The target is the toxin HigB-2 from Bacillota, and the binder is an 87-residue minibinder.

Target sequence: MYEIVLYEDIQGNCPIQTFIDELDNKAQHEKNARVQFKQIMFCVEILKGSGTRTGEPYTKHIKEELWELRPGRNRILFFGWRNNTFVLLHAFQKTTRKTPPSEIQKAEREMQDWLNRVGH

Starting binder sequence: RRFSRREIDSLSRALYVVVARDGDDLPVVRRLVRAARRGEDEFRRALREQFRDQFGDDGDRQFDGLIRRFDRDLIVSVLRRLLRLLQ

In silico complex, binder last:
């Protein structure tokens, strides 16, 4: 049984919640935003049940503890924490085949921040 | 193949995302269950079309991932459970 937790920085900002709230606001009047919202919800439900064993097209290993969830053209970087939890770090819209190094480096900083403040 | 209760519950919630729309979830689930009674090809075609309708261009990719991961019989059984819950 996997639980999903959203990363929050030291100021309480939650990048995933901000991204989702923006989509949800647009989904009221934009079909593309509604489609994206559903794509994300579908992939998150699959992750909760099957973890990273789903493989592509849902999850992809990036490096070490980092993984990406692949809802449509959006990517959500996450890592496994305390055996039964996934921490969702941030989302971005993919414009290239490979995950940009800057997004990976950002996710590494977010993961380290979480582990330092919340614990291993 | 065996699936944990957690996987089955998550599949149920995932399939609900695919079938739910404003006031139309029950007719969609009924249509899918009827397609399953008619055979494998009819079911796969109907479910794929539902994925395309809800997920656009990503629909085929998401559908292919689902049927690779989960048995047809499990998917159908979950849809039948959703049908009972929605009635």
């Amino acid at each position: 049984m996997y639980e999903i937790v959203l990363y929050e920085d030291i100021q309480g900002n939650c990048p995933i919640q901000t991204f989702i709230d923006e989509l949800d606001n647009k989904a009221q009047h934009e079909k593309n935003a509604r489609v994206q919202f559903k794509q994300i919800m579908f992939c998150v439900e699959i992750l909760k049940g099957s973890g990273t064993r789903t493989g592509e097209p849902y999850t992809k290993h990036i490096k070490e503890e980092l993984w990406e969830l692949r809802p449509g053209r959006n990517r959500i970087l996450f890592f496994g924490w305390r055996n039964n939890t996934f921490v969702l770090l941030h989302a971005f819209q993919k414009t290239t085949r490979k995950t940009p190094p800057s997004e990976i480096q950002k996710a590494e900083r977010e993961m380290q921040d979480w582990l330092n403040r919340v614990g291993h | 193949r065996r699936f944990s209760r957690r996987e089955i519950d998550s599949l149920s919630r995932a399939l609900y995302v695919v079938v739910a729309r404003d006031g139309d979830d029950l007719p969609v689930v009924r249509r899918l269950v009827r397609a399953a009674r008619r055979g494998e090809d009819e079911f796969r075609r109907a479910l794929r079309e539902q994925f395309r309708d809800q997920f656009g261009d990503d629909g085929d990719r998401q559908f292919d991932g689902l049927i690779r991961r989960f048995d047809r019989d499990l998917i159908v059984s979950v849809l039948r459970r959703l049908l009972r819950l929605l009635q």

Everything said here about structure or binding is computed rather than measured, so read each effect as a model's reasonable estimate and not as a laboratory finding.

Trial 1 makes two replacements in helix 1 of the starting design, S10G and V18L. The pair scores above the start and becomes the template, the design on which the next replacements are made. Ser10 used its side chain to hydrogen-bond the backbone of the target's Glu45 and Gly49; Gly10 has no side chain to do so and only grazes Met1, Glu45 and Gly49. Val18 packed against the target's Phe42, while Leu18 touches Phe42 and Lys38 lightly. Binder Arg13 also loses its salt bridge with Glu45, though binder Arg68 gains a hydrogen bond to the backbone of Glu56. On balance these contacts do not explain the gain, and the two replacements cannot be told apart.

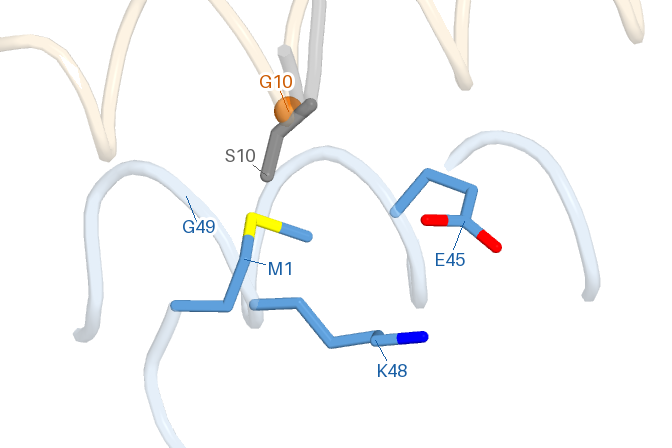
S10G, with the old side chain in gray, the new residue in orange and the target's Met1, Glu45, Lys48 and Gly49 in blue. Dashes in these pictures mark polar contacts in a single prediction; the text counts only contacts that most of the models share.

Trial 2 tests L66F, in helix 4. The modelled interface deteriorates, and the template stays as it was. Leu66 offers the target's Tyr58 a hydrogen bond from its backbone, and Phe66 keeps it. The new ring also packs against the target's Phe42 and Ile46, which looks like a bonus. Against that, Arg68 loses its hydrogen bond to the backbone of Glu56. Perhaps the bulkier ring gains its own contacts at its neighbors' expense; more contact is not automatically better.

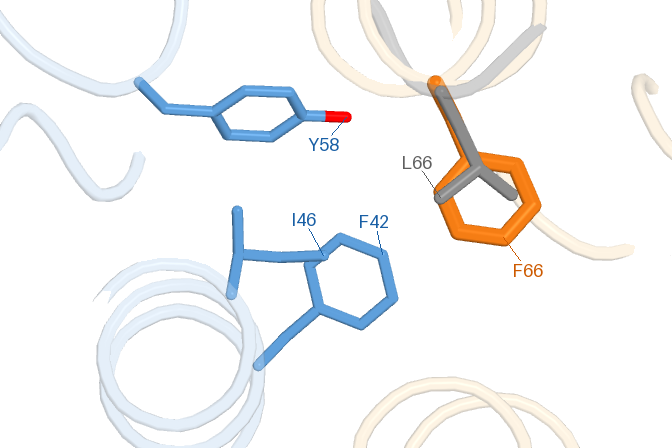
L66F beside the target's Phe42, Ile46 and Tyr58.

Trial 3 combines A14L in helix 1 with Q54Y in helix 3. This design is far less likely to bind, by the model, and is set aside. In the template, Ala14 sits against the target's Phe42 and Ile46, and the side chain of Gln54 hydrogen-bonds Lys38. With both replaced, the model no longer places the binder with confidence, so there are no new contacts to interpret. Both new side chains are larger than the old ones, and crowding is a plausible cause, but the trial does not say which one matters more.

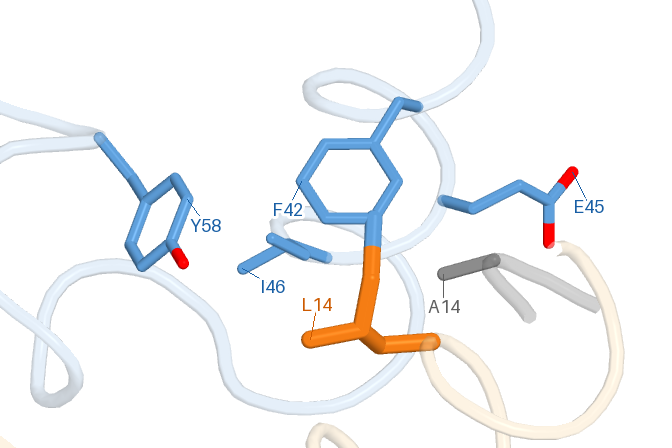
A14L beside the target's Phe42, Glu45, Ile46 and Tyr58.

Trial 4 pairs D9E in helix 1 with G65S in helix 4. The result is expected to be a weaker binder, so the template is unchanged. Locally, both replacements add contact: Glu9 packs on the target's Met1, which Asp9 only brushed, and Ser65 packs on Pro57 and Tyr58, where Gly65 made light contact. The losses are next door. Gln62 gives up both its packing on Tyr58 and its backbone hydrogen bond to that residue, and Arg68 again loses the backbone of Glu56. Those losses may outweigh the gains, though the pair cannot be separated.

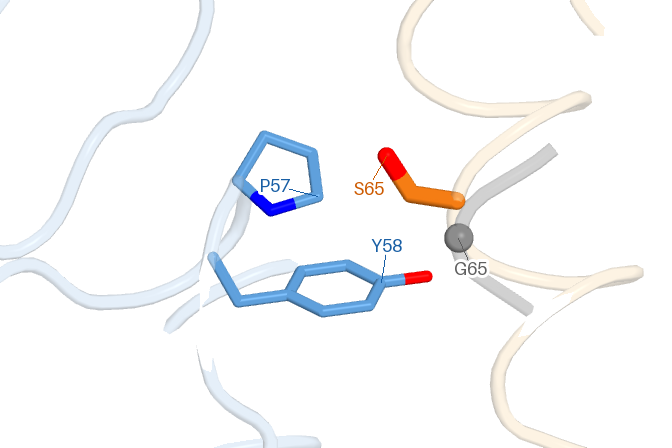
G65S beside the target's Pro57 and Tyr58.

Trial 5 brings in R13Y, in helix 1, and Q62I, in helix 4. Predicted affinity is much lower, and the template stands. Arg13 packs on the target's Glu45, an acidic residue that suits a positive charge, although Lys48 is also close by. Gln62 packs on Tyr58 and hydrogen-bonds it through its backbone. In the variant neither residue has a dependable position. Losing the positive charge beside Glu45 may contribute, but the blame could equally lie with Ile62.

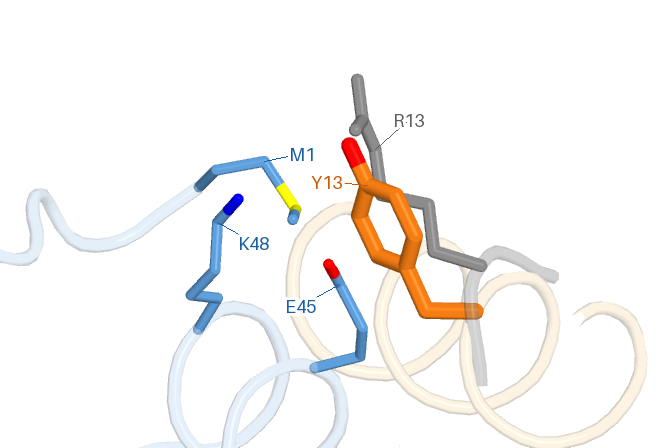
R13Y, laid onto the earlier design's pose, near the target's Met1, Glu45 and Lys48.

Trial 6 changes two helix 3 residues, F51L and Q54R. The variant scores far below the template, which is kept. Phe51 packs on the target's Phe42, aromatic against aromatic; Leu51 holds no lasting contact. Gln54 hydrogen-bonds Lys38, whereas Arg54 packs on Lys38 and brings a second positive charge up to it. Elsewhere Val17 and Ala20 both lose their backbone hydrogen bonds to Lys38. Repulsion between like charges is a reasonable suspect, alongside the lost aromatic packing.

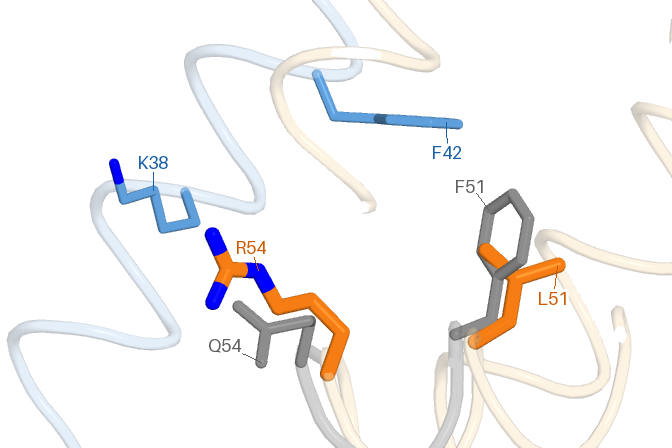
Q54R and F51L beside the target's Lys38 and Phe42.

Trial 7 introduces F55E in helix 3 and R69K in helix 4. The modelled interface deteriorates badly, and the template is retained. Phe55 is well buried in contacts: it packs on the target's Lys38, Gln39 and Phe42, and its backbone hydrogen-bonds Gln39. Arg69 merely skims Ser50 and Arg53. No trustworthy arrangement remains after the replacements. A charged side chain is probably a poor substitute for an aromatic one against Phe42, even with Lys38 nearby.

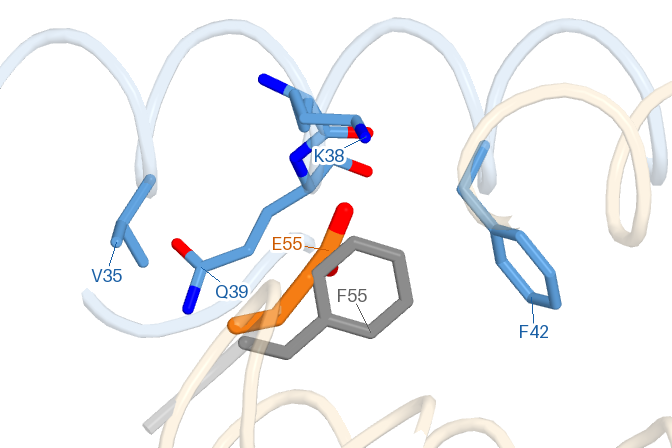
F55E, laid onto the earlier design's pose, near the target's Val35, Lys38, Gln39 and Phe42.

Trial 8 tries L18M in helix 1 together with L66S in helix 4. This is a far weaker binder by prediction, and the template does not change. Leu18 touches the target's Lys38 and Phe42 only lightly, and the contact noted for Leu66 is a backbone hydrogen bond to Tyr58, which a new side chain need not abolish. The model nevertheless loses confidence in how the binder sits. The template's contacts do not account for so large a drop.

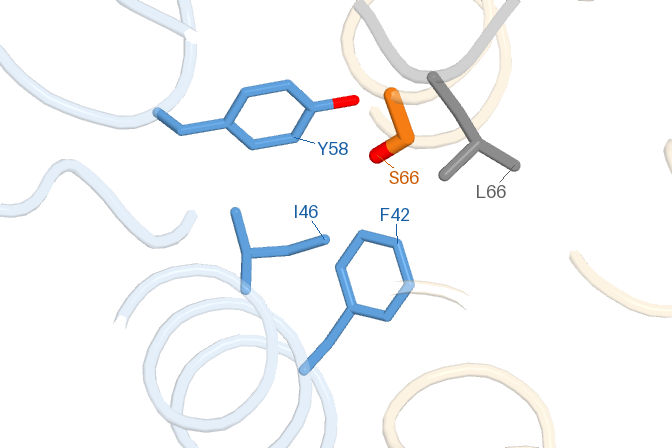
L66S beside the target's Phe42, Ile46 and Tyr58.

Trial 9 replaces two charged residues of helix 4, D58N and R61N. The pair is much less likely to bind, by the model, so the template carries on. Asp58 packs on the target's Gly72 and uses its side chain to hydrogen-bond that residue's backbone. Arg61 reaches the backbone of Pro57 and Arg70 and packs on Pro57, despite sitting near the like charges of Arg70 and Arg75. With two asparagines, the placement becomes unreliable. Asparagine is shorter than arginine and may not reach as far, but the separate effects are unknown.

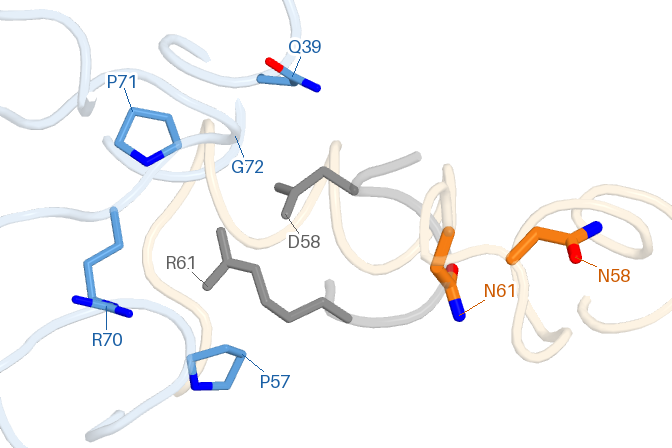
R61N and D58N, laid onto the earlier design's pose, near the target's Gln39, Pro57, Arg70, Pro71 and Gly72.

Trial 10 returns to helix 3 with F55I and to helix 4 with L66M. Predicted affinity falls sharply, and the template holds. Isoleucine is hydrophobic, so this tests whether greasiness alone can stand in for Phe55 against Lys38, Gln39 and Phe42 of the target. The model finds no convincing pose. Loss of the aromatic ring is a likely factor, with the caveat that Met66 arrived at the same time.

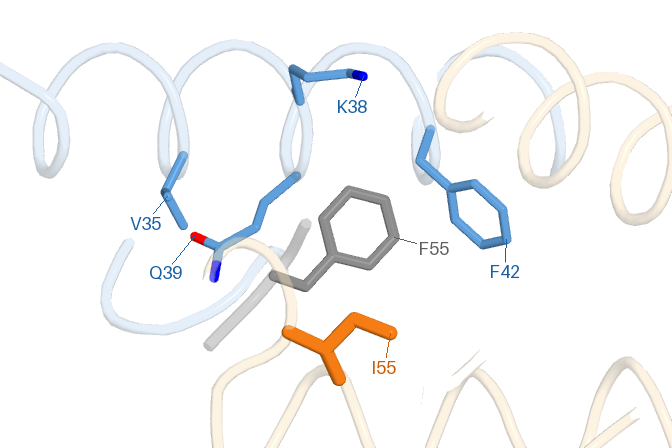
F55I, laid onto the earlier design's pose, near the target's Val35, Lys38, Gln39 and Phe42.

Trial 11 puts R13E and L18Q into helix 1. The variant ranks far below the template and is dropped. Arg13 lies against the target's Glu45, so Glu13 would set one negative charge beside another; Gln18 swaps a hydrophobic side chain for a polar one near Phe42. The predicted binding arrangement dissolves. Charge repulsion at Glu45 is a sensible reading, not a proven one, since both residues changed.

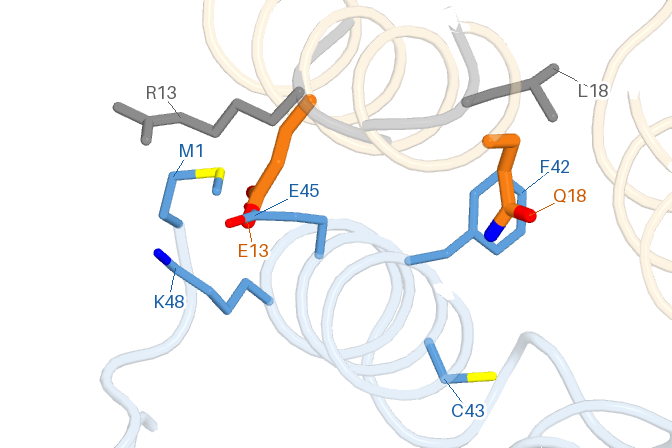
R13E and L18Q, laid onto the earlier design's pose, near the target's Met1, Phe42, Cys43, Glu45 and Lys48.

Trial 12 makes a single replacement, R6S, near the start of helix 1. It is expected to be a stronger binder and becomes the new template. Arg6 packed on the target's Met1, Tyr2 and Gly49. Ser6 still packs on Met1, and its side chain now hydrogen-bonds the backbone of Gly49. Nearby, Glu7 gains a backbone-to-backbone hydrogen bond with Gly49, and Asp9 packs on Met1. A small polar residue seems to suit this spot better than a long charged one.

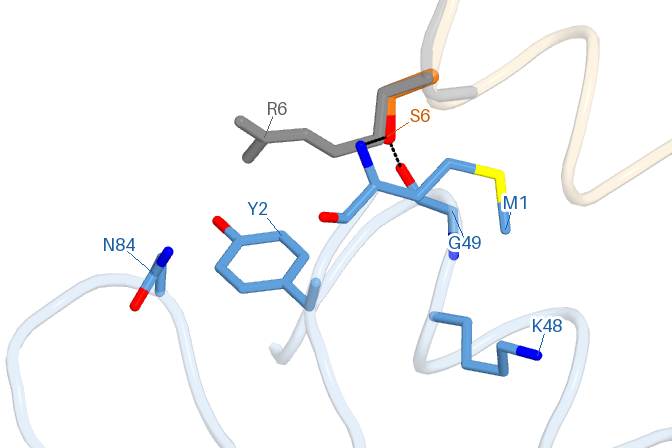
R6S beside the target's Met1, Tyr2, Lys48, Gly49 and Asn84.

Trial 13 alters helix 3 again, with F51V and Q54R. The modelled interface is much worse, and the template with Ser6 remains. Phe51's packing on the target's Phe42 disappears, as does Gln54's hydrogen bond to Lys38; neither Val51 nor Arg54 keeps a stable contact with the target. Valine is smaller than phenylalanine and not aromatic, which may explain part of the loss, but Arg54 is again present and the two cannot be disentangled.

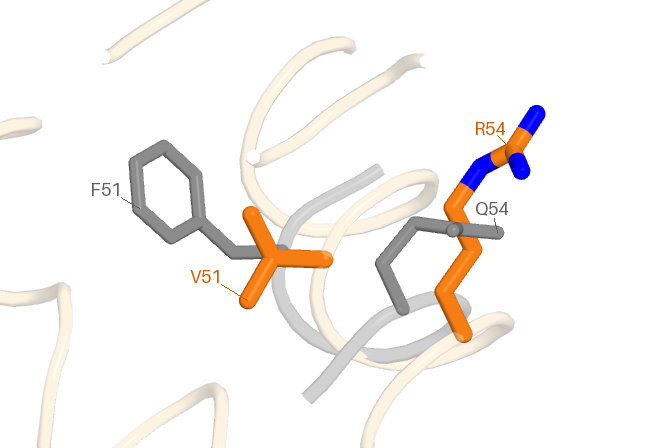
Q54R and F51V, with the old binder laid onto the new pose and no target residue close enough to be drawn.

Trial 14 joins S6P in helix 1 to F55L in helix 3. The design is predicted to bind far less well, leaving the template in place. Ser6 would lose the side chain that hydrogen-bonds the target's Gly49, and Phe55 the ring that packs on Lys38, Gln39 and Phe42. No credible pose survives. Leucine, like isoleucine before it, is hydrophobic without being aromatic, so the missing ring is again a fair suspect, though Pro6 may share the blame.

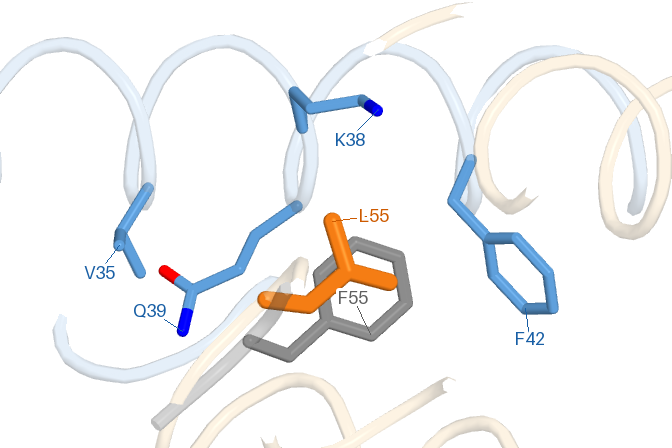
F55L, laid onto the earlier design's pose, near the target's Val35, Lys38, Gln39 and Phe42.

Trial 15 places G10L and V17Q in helix 1. It scores far below the template, which is unchanged. Gly10 lightly touches the target's Met1, Glu45 and Gly49, and leucine is much bulkier there. Val17 packs on Lys38, Met41 and Phe42 and hydrogen-bonds Lys38 through its backbone. The model cannot settle on an interface for the variant. Crowding by Leu10 and a polar side chain at 17 are both possible causes.

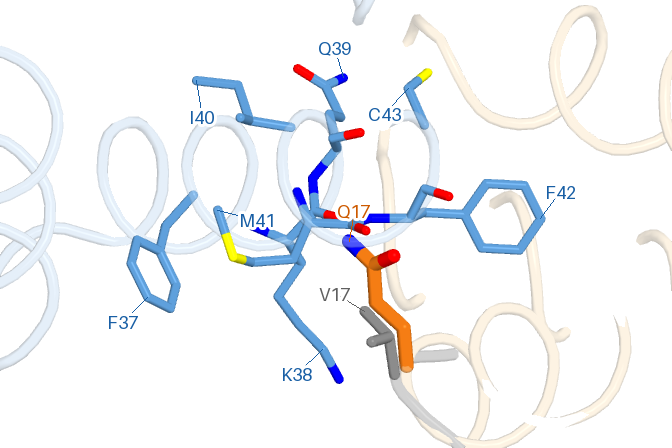
V17Q, laid onto the earlier design's pose, near the target's Phe37, Lys38, Gln39, Ile40, Met41, Phe42 and Cys43.

Trial 16 tests V17Q by itself. The variant is less likely to bind, by the model, and the template is kept, but the drop is smaller than in the previous trial. Gln17 keeps the backbone hydrogen bond to the target's Lys38 and the packing on Met41 and Phe42, losing only the packing on Lys38; Asp9 also stops packing on Met1. A polar side chain is probably less at home beside Met41 and Phe42. The comparison suggests that Leu10, alone or in combination, did further harm.

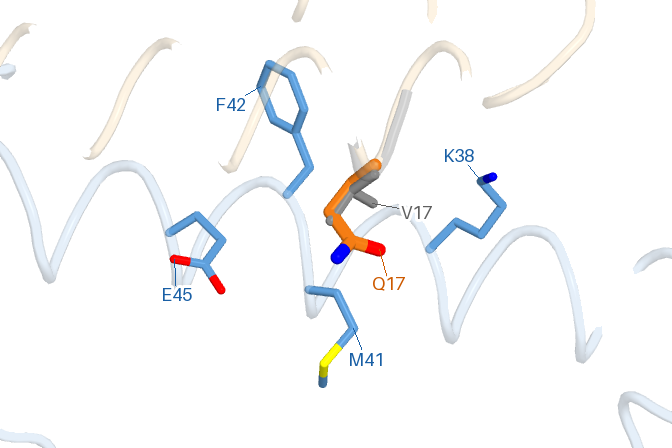
V17Q beside the target's Lys38, Met41, Phe42 and Glu45.

Trial 17 installs two tryptophans in helix 4, Q62W and R69W. Predicted affinity is higher, and this design becomes the template. Gln62 offered Tyr58 a backbone hydrogen bond; Trp62 retains it and packs on the target's Gln39, Phe42, Cys43, Pro57, Tyr58 and Pro71. Trp69 packs on Arg53 and Thr54, which Arg69 barely reached. There are costs: Asp9 loses Met1, Leu18 loses Phe42, and Arg61 loses its hydrogen bond to the backbone of Pro57. The broad aromatic surface of Trp62 probably helps, but the pair shares the credit.

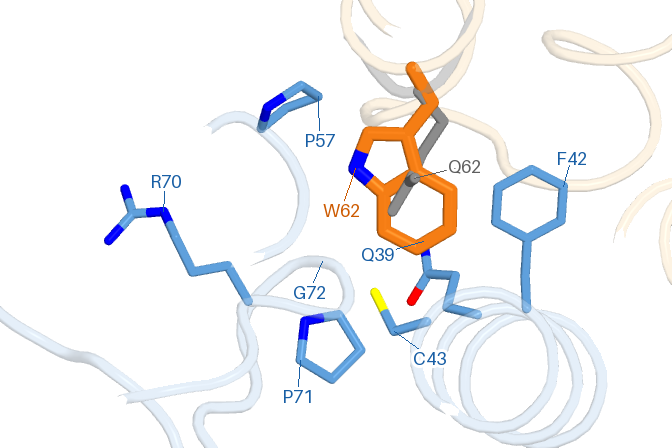
Q62W beside the target's Gln39, Phe42, Cys43, Pro57, Arg70, Pro71 and Gly72.

Trial 18 combines A14K in helix 1 with D58E in helix 4. The result is expected to be a much weaker binder, and the template keeps its place. Ala14 packs on the target's Phe42 and Ile46, and the side chain of Asp58 hydrogen-bonds the backbone of Gly72. Once both are replaced, the binding pose is no longer reliable. Lysine is larger than alanine and charged, a doubtful match for two hydrophobic residues, while Glu58 keeps the charge but is longer. Either could be responsible.

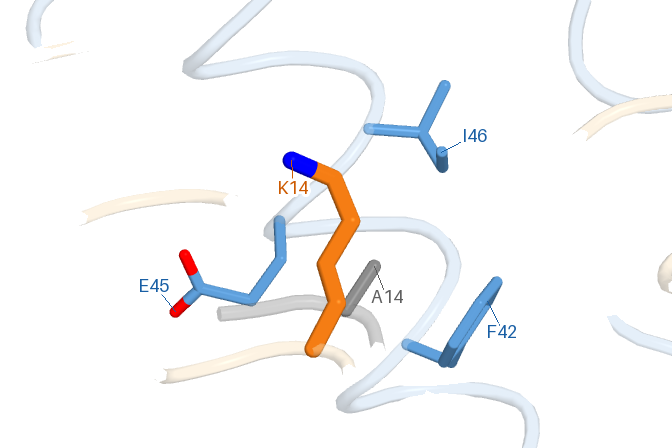
A14K beside the target's Phe42, Glu45 and Ile46.

Trial 19 makes D9T and L15Y, both in helix 1. The variant scores far below the template, which stays. Asp9 only grazes the target's Met1, and Thr9 does the same. Residue 15 has no lasting contact with the target either as leucine or as tyrosine. The contacts therefore give no explanation for this large loss.

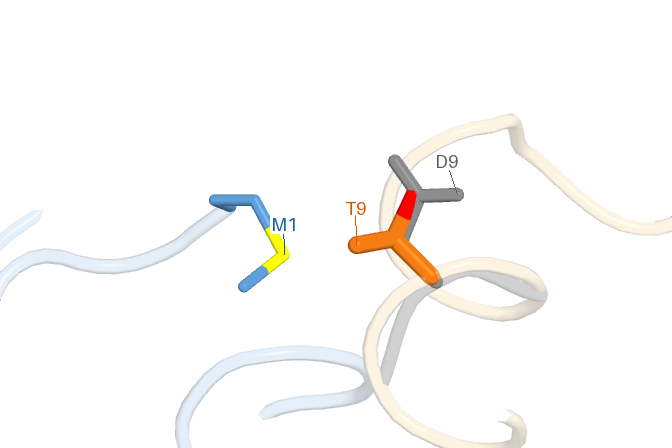
D9T beside the target's Met1.

The best design overall is the one from trial 17. It carries S10G, V18L, R6S, Q62W and R69W, and is predicted to be a far stronger binder than the start.

Final binder sequence: RRFSRSEIDGLSRALYVLVARDGDDLPVVRRLVRAARRGEDEFRRALREQFRDQFGDDGDRWFDGLIRWFDRDLIVSVLRRLLRLLQ

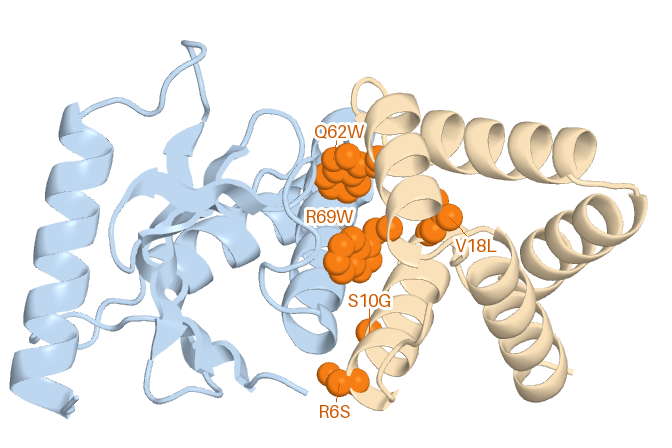
The whole final complex, with the target in pale blue, the binder in pale orange and the side chains that differ from the start as orange spheres.

What, then, does this target want from a binder? The predictions favor a hydrophobic, partly aromatic surface around the target's Phe42. Position 55 should stay phenylalanine: glutamate, isoleucine and leucine all accompany large losses, each time with a second replacement. Phe51 also looks worth keeping, and so does Gln54 facing Lys38, though the trials never separate the two cleanly. Val17 has the clearest support, because glutamine alone is enough to lower the ranking.

Small residues are favored where helix 1 lies close to the target. Keep alanine at 14, since both larger replacements tried there came with large losses, and glycine at 10. At position 6, serine alone improves on arginine, next to Met1 and the backbone of Gly49.

On helix 4, a broad aromatic side chain at 62 appears to suit the surface formed by Phe42, Pro57, Tyr58 and Pro71, with tryptophan at 69 as its untested-alone partner. Leucine is the safest choice at 66, where phenylalanine alone ranks lower despite its extra packing. Keep Asp58 and Arg61 for the loops around Pro57 and Gly72, and a positive charge at 13 facing Glu45, remembering that these three were tested only in pairs.

Avoid adding bulk at 10 or 14, placing a positive charge at 54 near Lys38, or putting a negative one at 13 near Glu45. Above all, do not judge a replacement by its own new contacts alone: several gained contact locally while the predicted interface as a whole became worse.